Nanobody designs against a bacterial putative restriction endonuclease domain-containing protein

Target sequence (possibly a single domain): MRPDWVCEVLSPSTARNHRVKKMRVYQRCGVPHYWIVDPEDQTLTVHRWTSEGYLLVLAAERGERVRAEPFGEVELEMDALFGDEAT

Starting nanobody, numbered sequentially along the chain: QVQLQESGGGLVQAGGSLRLSCAASGRTSDILSVGWFRQAPGKEREFVAAIILLFGITKYVDSVKGRFTISRDNSKNTVYLEMNSLKPEDTAVYYCGATDSSGFSLENAEWYLYWGQGTQVTVSS

A model of the two together, with the target as the first chain:
């Protein structure tokens, strides 16, 4: 059973050590959409599967309003993701 | 490790409203998504609505868009389904499900690992 979407939230201690391995697994399984949330950089990156590798289709940071596949019908406020209680 | 309990079902006239609650307990900090599914007699369990908690992203089956609203109250570990303009076709047992997986299909019940026992919603004409 293959997920339609994966979201990885990076941790400070393990993000670099496992990211390549995880991406390879998702690529082999053909996971159509792969999101990475980096709490330290306060960024969201969105990747689309292709047979030749994941294509970076969106990079967003705090202060932006974006629509990201596969949830393009919903507008995301990056401030809410990274600083919800401040607003 | 996660327990879910639905409440708020009942009998209501067509055009009426109900609010369902899905209260979570246990290791709730690991929950990534909560979804509502429904099952009418003799039919398969059908996706209704879901929320991805980290992003506040919501998704609805087309037949309930504009009538149902999924929301959350993080202070109470509770997800709600506000159901307005109810129709006889909405009659079913409503289940909430939760997943702690970093990857899933939002509309596919097989990805939801934790389930409540269900609450009956009956809409009379």
């Amino acid at each position: 059973m293959r997920p339609d979407w994966v979201c990885e939230v990076l941790s400070p201690s393990t993000a670099r050590n496992h990211r390549v391995k995880k991406m390879r697994v998702y690529q082999r399984c053909g996971v159509p959409h792969y999101w990475i949330v980096d709490p330290e950089d306060q960024t969201l990156t969105v990747h689309r599967w292709t047979s030749e590798g994941y294509l970076l289709v969106l990079a967003a940071e705090r202060g932006e309003r974006v629509r990201a596949e596969p949830f393009g019908e919903v507008e995301l406020e990056m401030d809410a993701l990274f600083g919800d209680e401040a607003t | 490790q996660v327990q879910l309990q639905e409440s708020g079902g009942g009998l209501v006239q067509a055009g009426g409203s109900l609010r369902l609650s899905c209260a979570a307990s246990g290791r709730t900090s690991d929950i990534l998504s909560v979804g509502w599914f429904r099952q009418a007699p003799g039919k398969e369990r059908e996706f209704v609505a879901a929320i991805i908690l980290l992003f506040g992203i919501t998704k609805y089956v087309d037949s309930v868009k504009g009538r149902f609203t999924i929301s959350r109250d993080n202070s109470k570990n509770t997800v709600y389904l506000e159901m307005n303009s109810l129709k006889p076709e909405d009659t079913a047992v409503y289940y909430c499900g939760a997943t702690d997986s970093s990857g899933f299909s939002l509309e596919n019940a097989e990805w939801y690992l934790y389930w409540g026992q269900g609450t009956q919603v009956t809409v009379s004409s």

All structures and binding effects described here were inferred by computation, not measured.

Design 1. S102N, in CDR3, ranked higher than the starting nanobody. Serine had made a backbone-to-backbone hydrogen bond with target strand residue C7. Asparagine kept it and added hydrogen bonds to the backbone of C7 and to target E8, probably because its longer amide reached polar groups that serine could not. This design became the parent sequence.

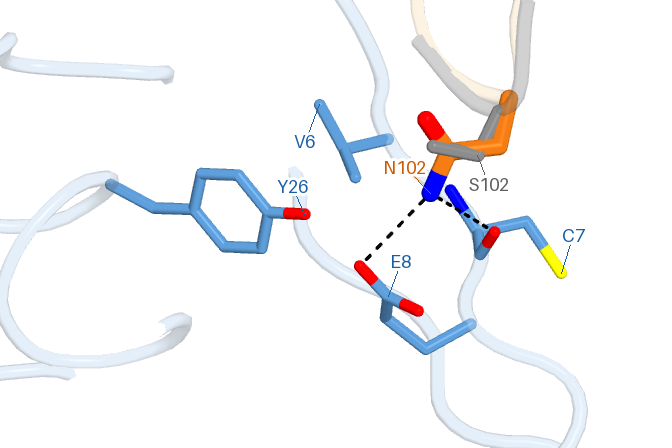
S102N beside target V6, C7, E8 and Y26, with the old side chain gray, the new one orange and target residues blue. Here and below, any dashes link polar atoms that lie close in one sampled model; a bond that most other predictions lack is treated as absent in the text.

Design 2. G103E, in CDR3, ranked far lower than the parent sequence. Glycine had only grazed target P3, W5 and V6, whereas glutamate formed a salt bridge with target K22 and a hydrogen bond with Y26. The pose shifted: binder N102 traded its backbone pairing with target C7 for V9, and binder F55 left target W5. The new polar contacts apparently did not repay that displacement.

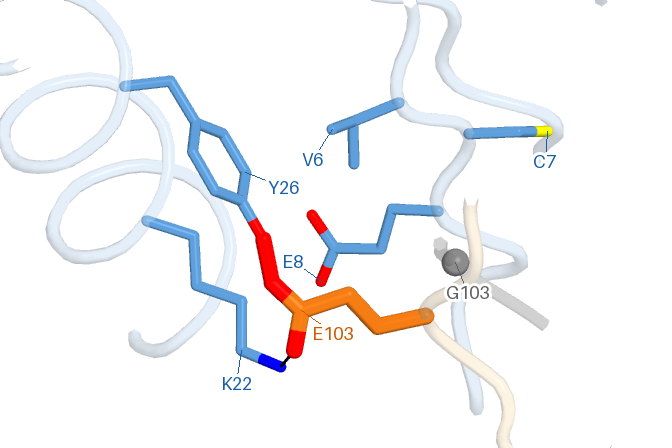
G103E near target C7, K22 and Y26, with the old binder laid onto the new pose.

Design 3. I57L+T58A+G103K underperformed heavily in silico. In CDR2, L57 kept target W35 and F71 but exchanged L76 for V74, while position 58 stayed peripheral. Binder K103 pressed against target P3, V6 and Y26. A second poor result with a long side chain at 103 suggested that glycine suited the spot, although the CDR2 mutations could have contributed.

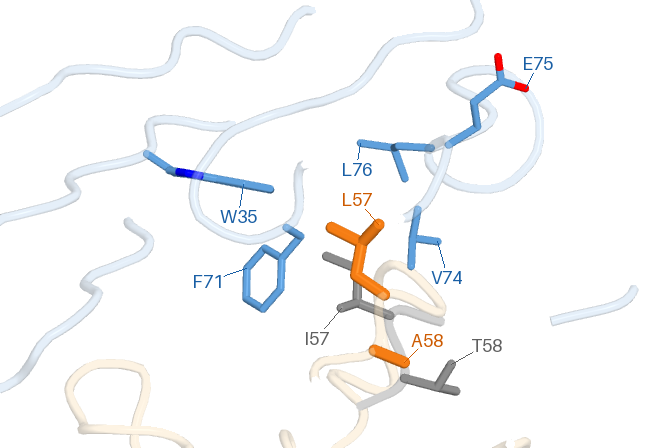
I57L and T58A with target W35, F71, V74 and L76.

Design 4. L53F+L54M+L106M outperformed the parent sequence in silico. In CDR2, M54 retained leucine's contact with target L81 and also reached V9, plausibly through its longer, flexible side chain. Position 53 had no stable target contact before or after, and CDR3 residue 106 stayed against target F71. The gain could not be assigned to one mutation, and all three joined S102N in the parent sequence.

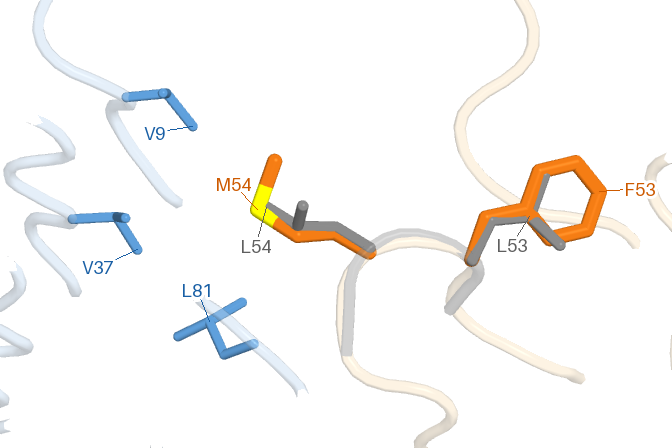
L54M and L53F with target V9, V37 and L81.

Design 5. With M54L+F104W+N108Y, the design ranked much lower. L54 gave up target V9. In CDR3, F104 had paired its backbone with target D4 and W5; W104 paired with C7 instead, and Y108 settled against target M1, R2 and P3. Binder I52 lost target F71, and binder F55 lost target W5. The larger aromatics may have gained their contacts at the expense of the original strand pairing and CDR2 packing.

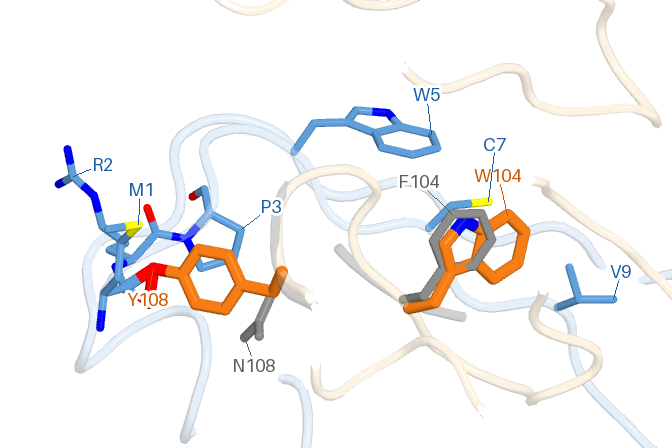
F104W and N108Y with target M1, R2, P3, W5, C7 and V9, the old binder laid onto the new pose.

Design 6. T99Q, in CDR3, ranked far below the parent sequence. Neither residue held a lasting contact with the target, yet binder N102 lost its added hydrogen bonds to target C7 and E8. The effect seemed indirect, with threonine perhaps supporting the loop shape that positioned N102.

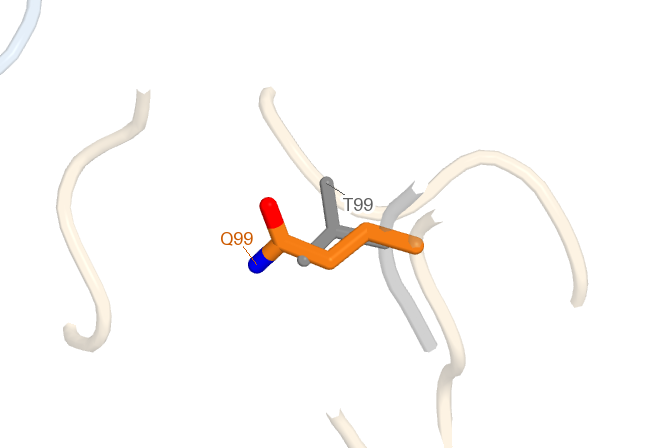
T99Q, with no target residue near enough to be drawn.

Design 7. G103E, now made on the updated parent sequence, again underperformed by a wide margin in silico. Glutamate lay against target P3, V6 and Y26 and hydrogen-bonded to Y26, while binder N102 lost its bond to target E8. Designs with either charge at 103 had now fared poorly, pointing to a need for glycine's small size or backbone freedom.

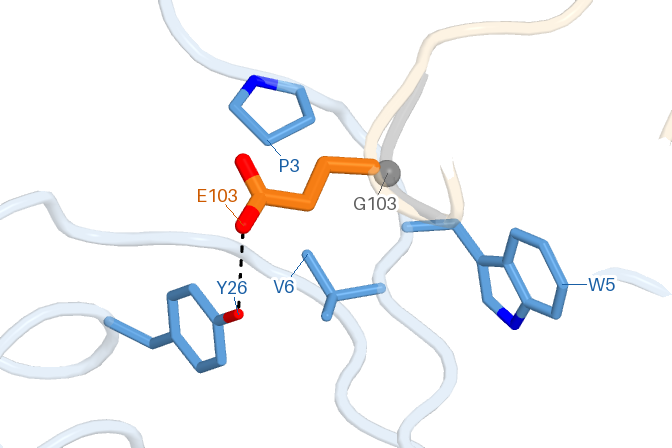
G103E among target P3, W5, V6 and Y26.

Design 8. F55V+S105L+M106F ranked far lower, and the complex could not be modelled with confidence. In the parent sequence, F55 of CDR2 had covered target W5, C7, W35, V37 and L81, while S105 of CDR3 hydrogen-bonded to target D4 and M106 touched target F71. Valine would fill less of that hydrophobic patch and leucine lacks serine's hydroxyl, but without a reliable pose these remained conjectures.

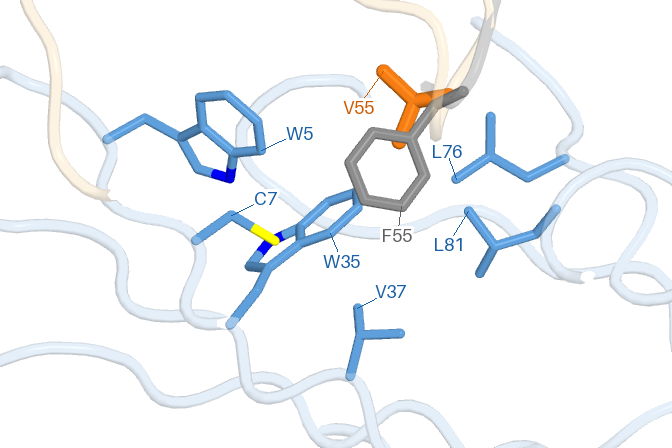
F55V with target W5, C7, W35, V37, L76 and L81.

Design 9. D30I+I52V+S105T fell far behind the parent sequence in silico. In CDR2, I52 had rested on target W5 and F71, whereas valine only brushed W5. T105 kept the hydrogen bond to the backbone of target D4 but lost serine's other bond to that residue. Position 30, in CDR1, stayed off the interface, and binder N102 lost its added bonds to target C7 and E8. Any of these losses could have mattered.

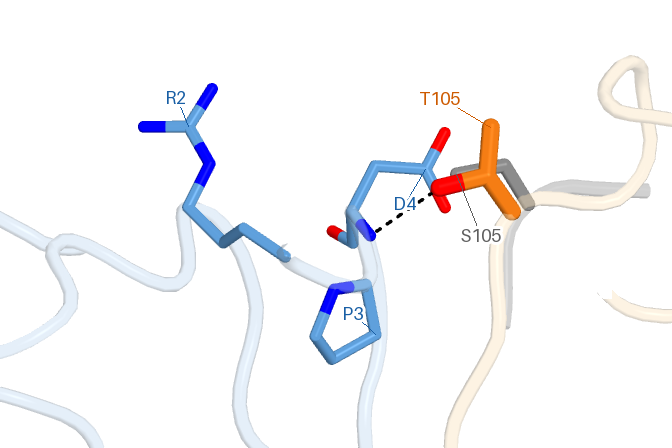
S105T beside target R2, P3 and D4.

Design 10. I52V alone also ranked much lower. Valine still met target W5 but no longer reached F71, and a new contact between binder F55 and target L76 evidently did not compensate. Isoleucine's extra carbon appeared important for spanning the two target aromatics.

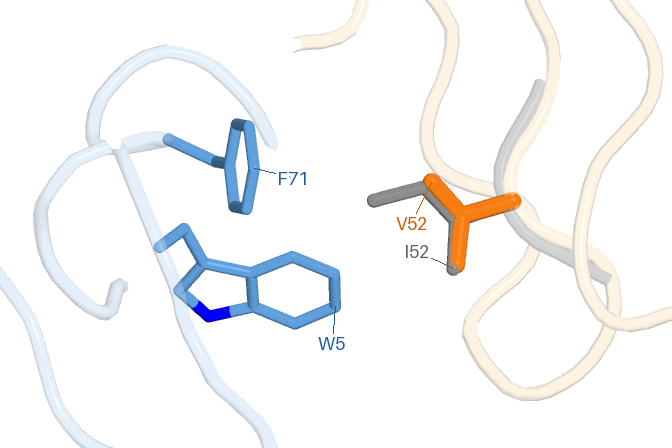
I52V with target W5 and F71.

Design 11. I52R strongly underperformed in silico and yielded no dependable pose. Placing a long, charged side chain where isoleucine had bridged target W5 and F71 probably mismatched both the shape and the nonpolar character of that site.

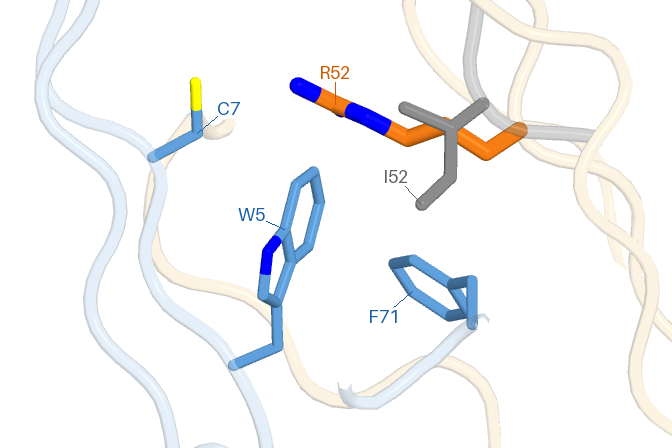
I52R with target W5, C7 and F71.

Design 12. For F104R, the ranking was far lower than for the parent sequence. Arginine preserved the backbone bonds to target D4 and W5 and still lay against W5. However, binder N102 lost its backbone pairing with target C7 and its bond to E8, and binder W111 lost target R2. The phenyl ring may have helped seat the surrounding loop.

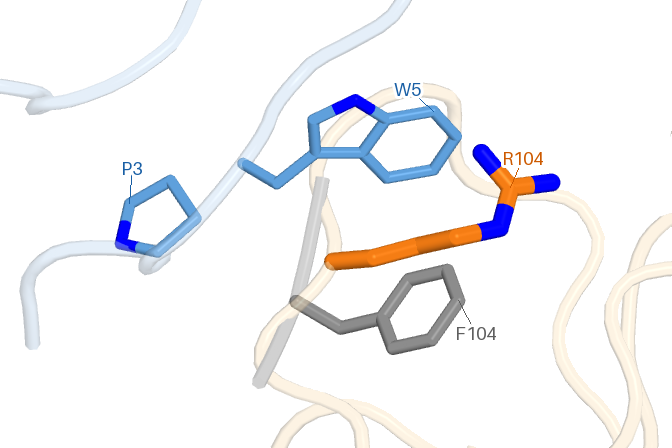
F104R next to target P3 and W5.

Design 13. L32K+I52V+L113D ranked far lower. Positions 32 in CDR1 and 113 in CDR3 made no persistent target contact in either form. V52 again lacked target F71, and binder N102 lost a hydrogen bond to the backbone of target C7. I52V had caused a large drop by itself, so little could be concluded about the two new charges.

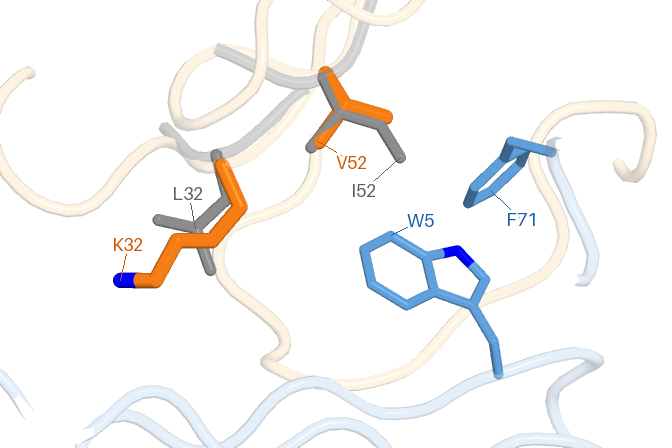
I52V and L32K with target W5 and F71.

Design 14. N108V, in CDR3, ranked about level with the parent sequence. Asparagine had only skimmed target M1, and valine made no regular contact, consistent with a position that contributed little. The mutation was not kept.

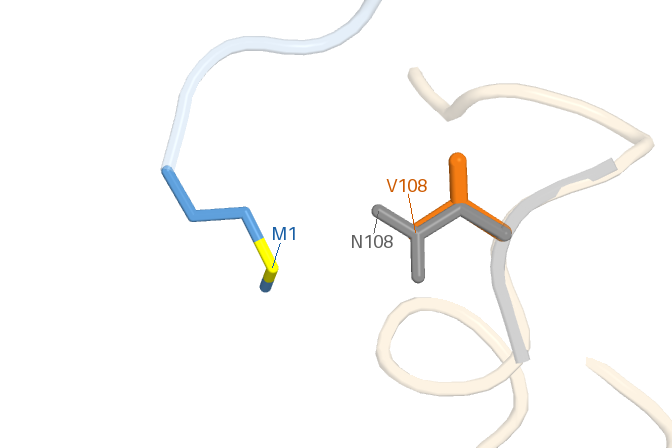
N108V near target M1.

Design 15. T99Q+N102D+A109Q underperformed severely in silico. D102 lost all of asparagine's hydrogen bonds to target C7 and E8, and neither CDR3 glutamine engaged the target. Aspartate lacks the amide donor and could be repelled by E8, but T99Q had already been damaging alone, so aspartate's share was uncertain.

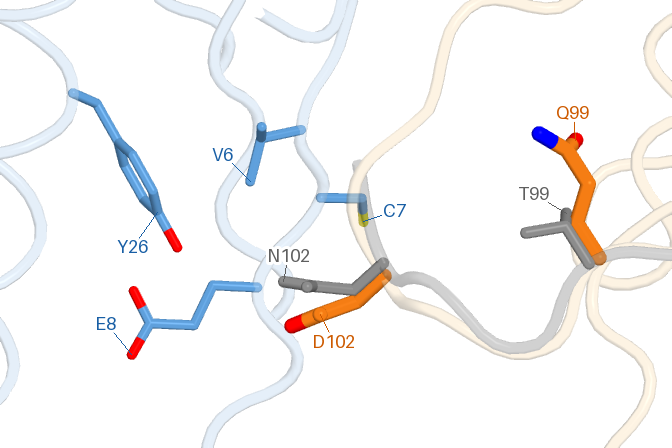
N102D and T99Q with target V6, C7, E8 and Y26.

Design 16. F55G+F104P+W111F ranked far below the parent sequence, with no trustworthy placement on the target. Glycine removed the ring that had covered the hydrophobic patch, proline removed a backbone NH where the binder had paired with target D4 and W5, and phenylalanine shrank the CDR3 side chain lying over target M1, R2 and P3. Each was a plausible cause, and none was isolated.

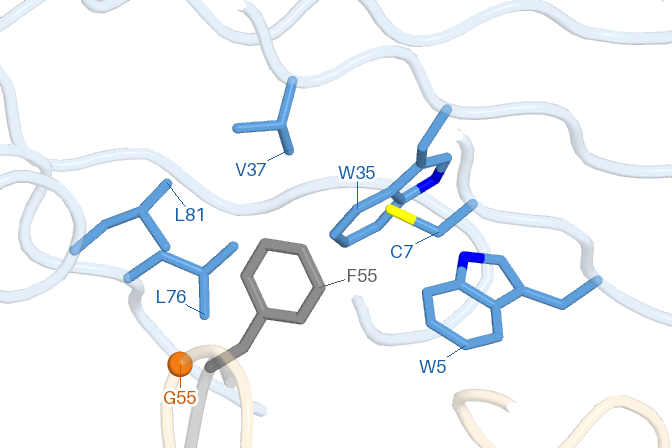
F55G with target W5, C7, W35, V37 and L81, the variant laid onto the earlier design's pose.

The best overall was design 4, which carried S102N+L53F+L54M+L106M, ranked far higher than the starting nanobody and had a confidently predicted interface.

Final sequence: QVQLQESGGGLVQAGGSLRLSCAASGRTSDILSVGWFRQAPGKEREFVAAIIFMFGITKYVDSVKGRFTISRDNSKNTVYLEMNSLKPEDTAVYYCGATDSNGFSMENAEWYLYWGQGTQVTVSS

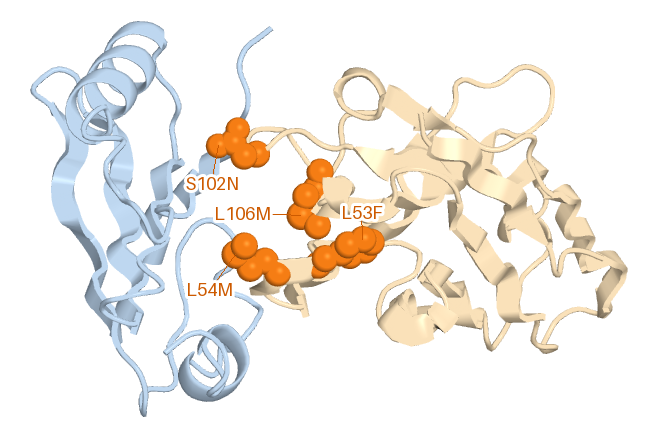
The final complex, with the target pale blue, the binder pale orange and side chains that differ from the start as orange spheres.

The predictions favored a binder that combined hydrophobic packing by CDR2 with strand pairing by CDR3. In CDR2, that meant isoleucine at 52 across target W5 and F71, phenylalanine at 55 over the patch around target W35 and V37, and nonpolar side chains at 54 and 57, with M54 reaching target V9 and L81. In CDR3, it meant a neutral amide at 102 for target C7 and E8, glycine at 103, phenylalanine at 104 paired with target D4 and W5, and serine at 105 for target D4. Other contacts in the final model were never tested singly: binder M106 on target F71, binder E110 and W111 at the target's N-terminus, and a salt bridge from framework K65 to target E73.

The predictions disfavored a shorter or charged residue at binder position 52, long charged side chains at 103, arginine at 104 and glutamine at 99, even though that last position lay off the interface. Designs that shrank F55, always alongside other mutations, also ranked far lower. New contacts were not rewarded when they came at the cost of the hydrogen bonds between CDR3 and the target strand.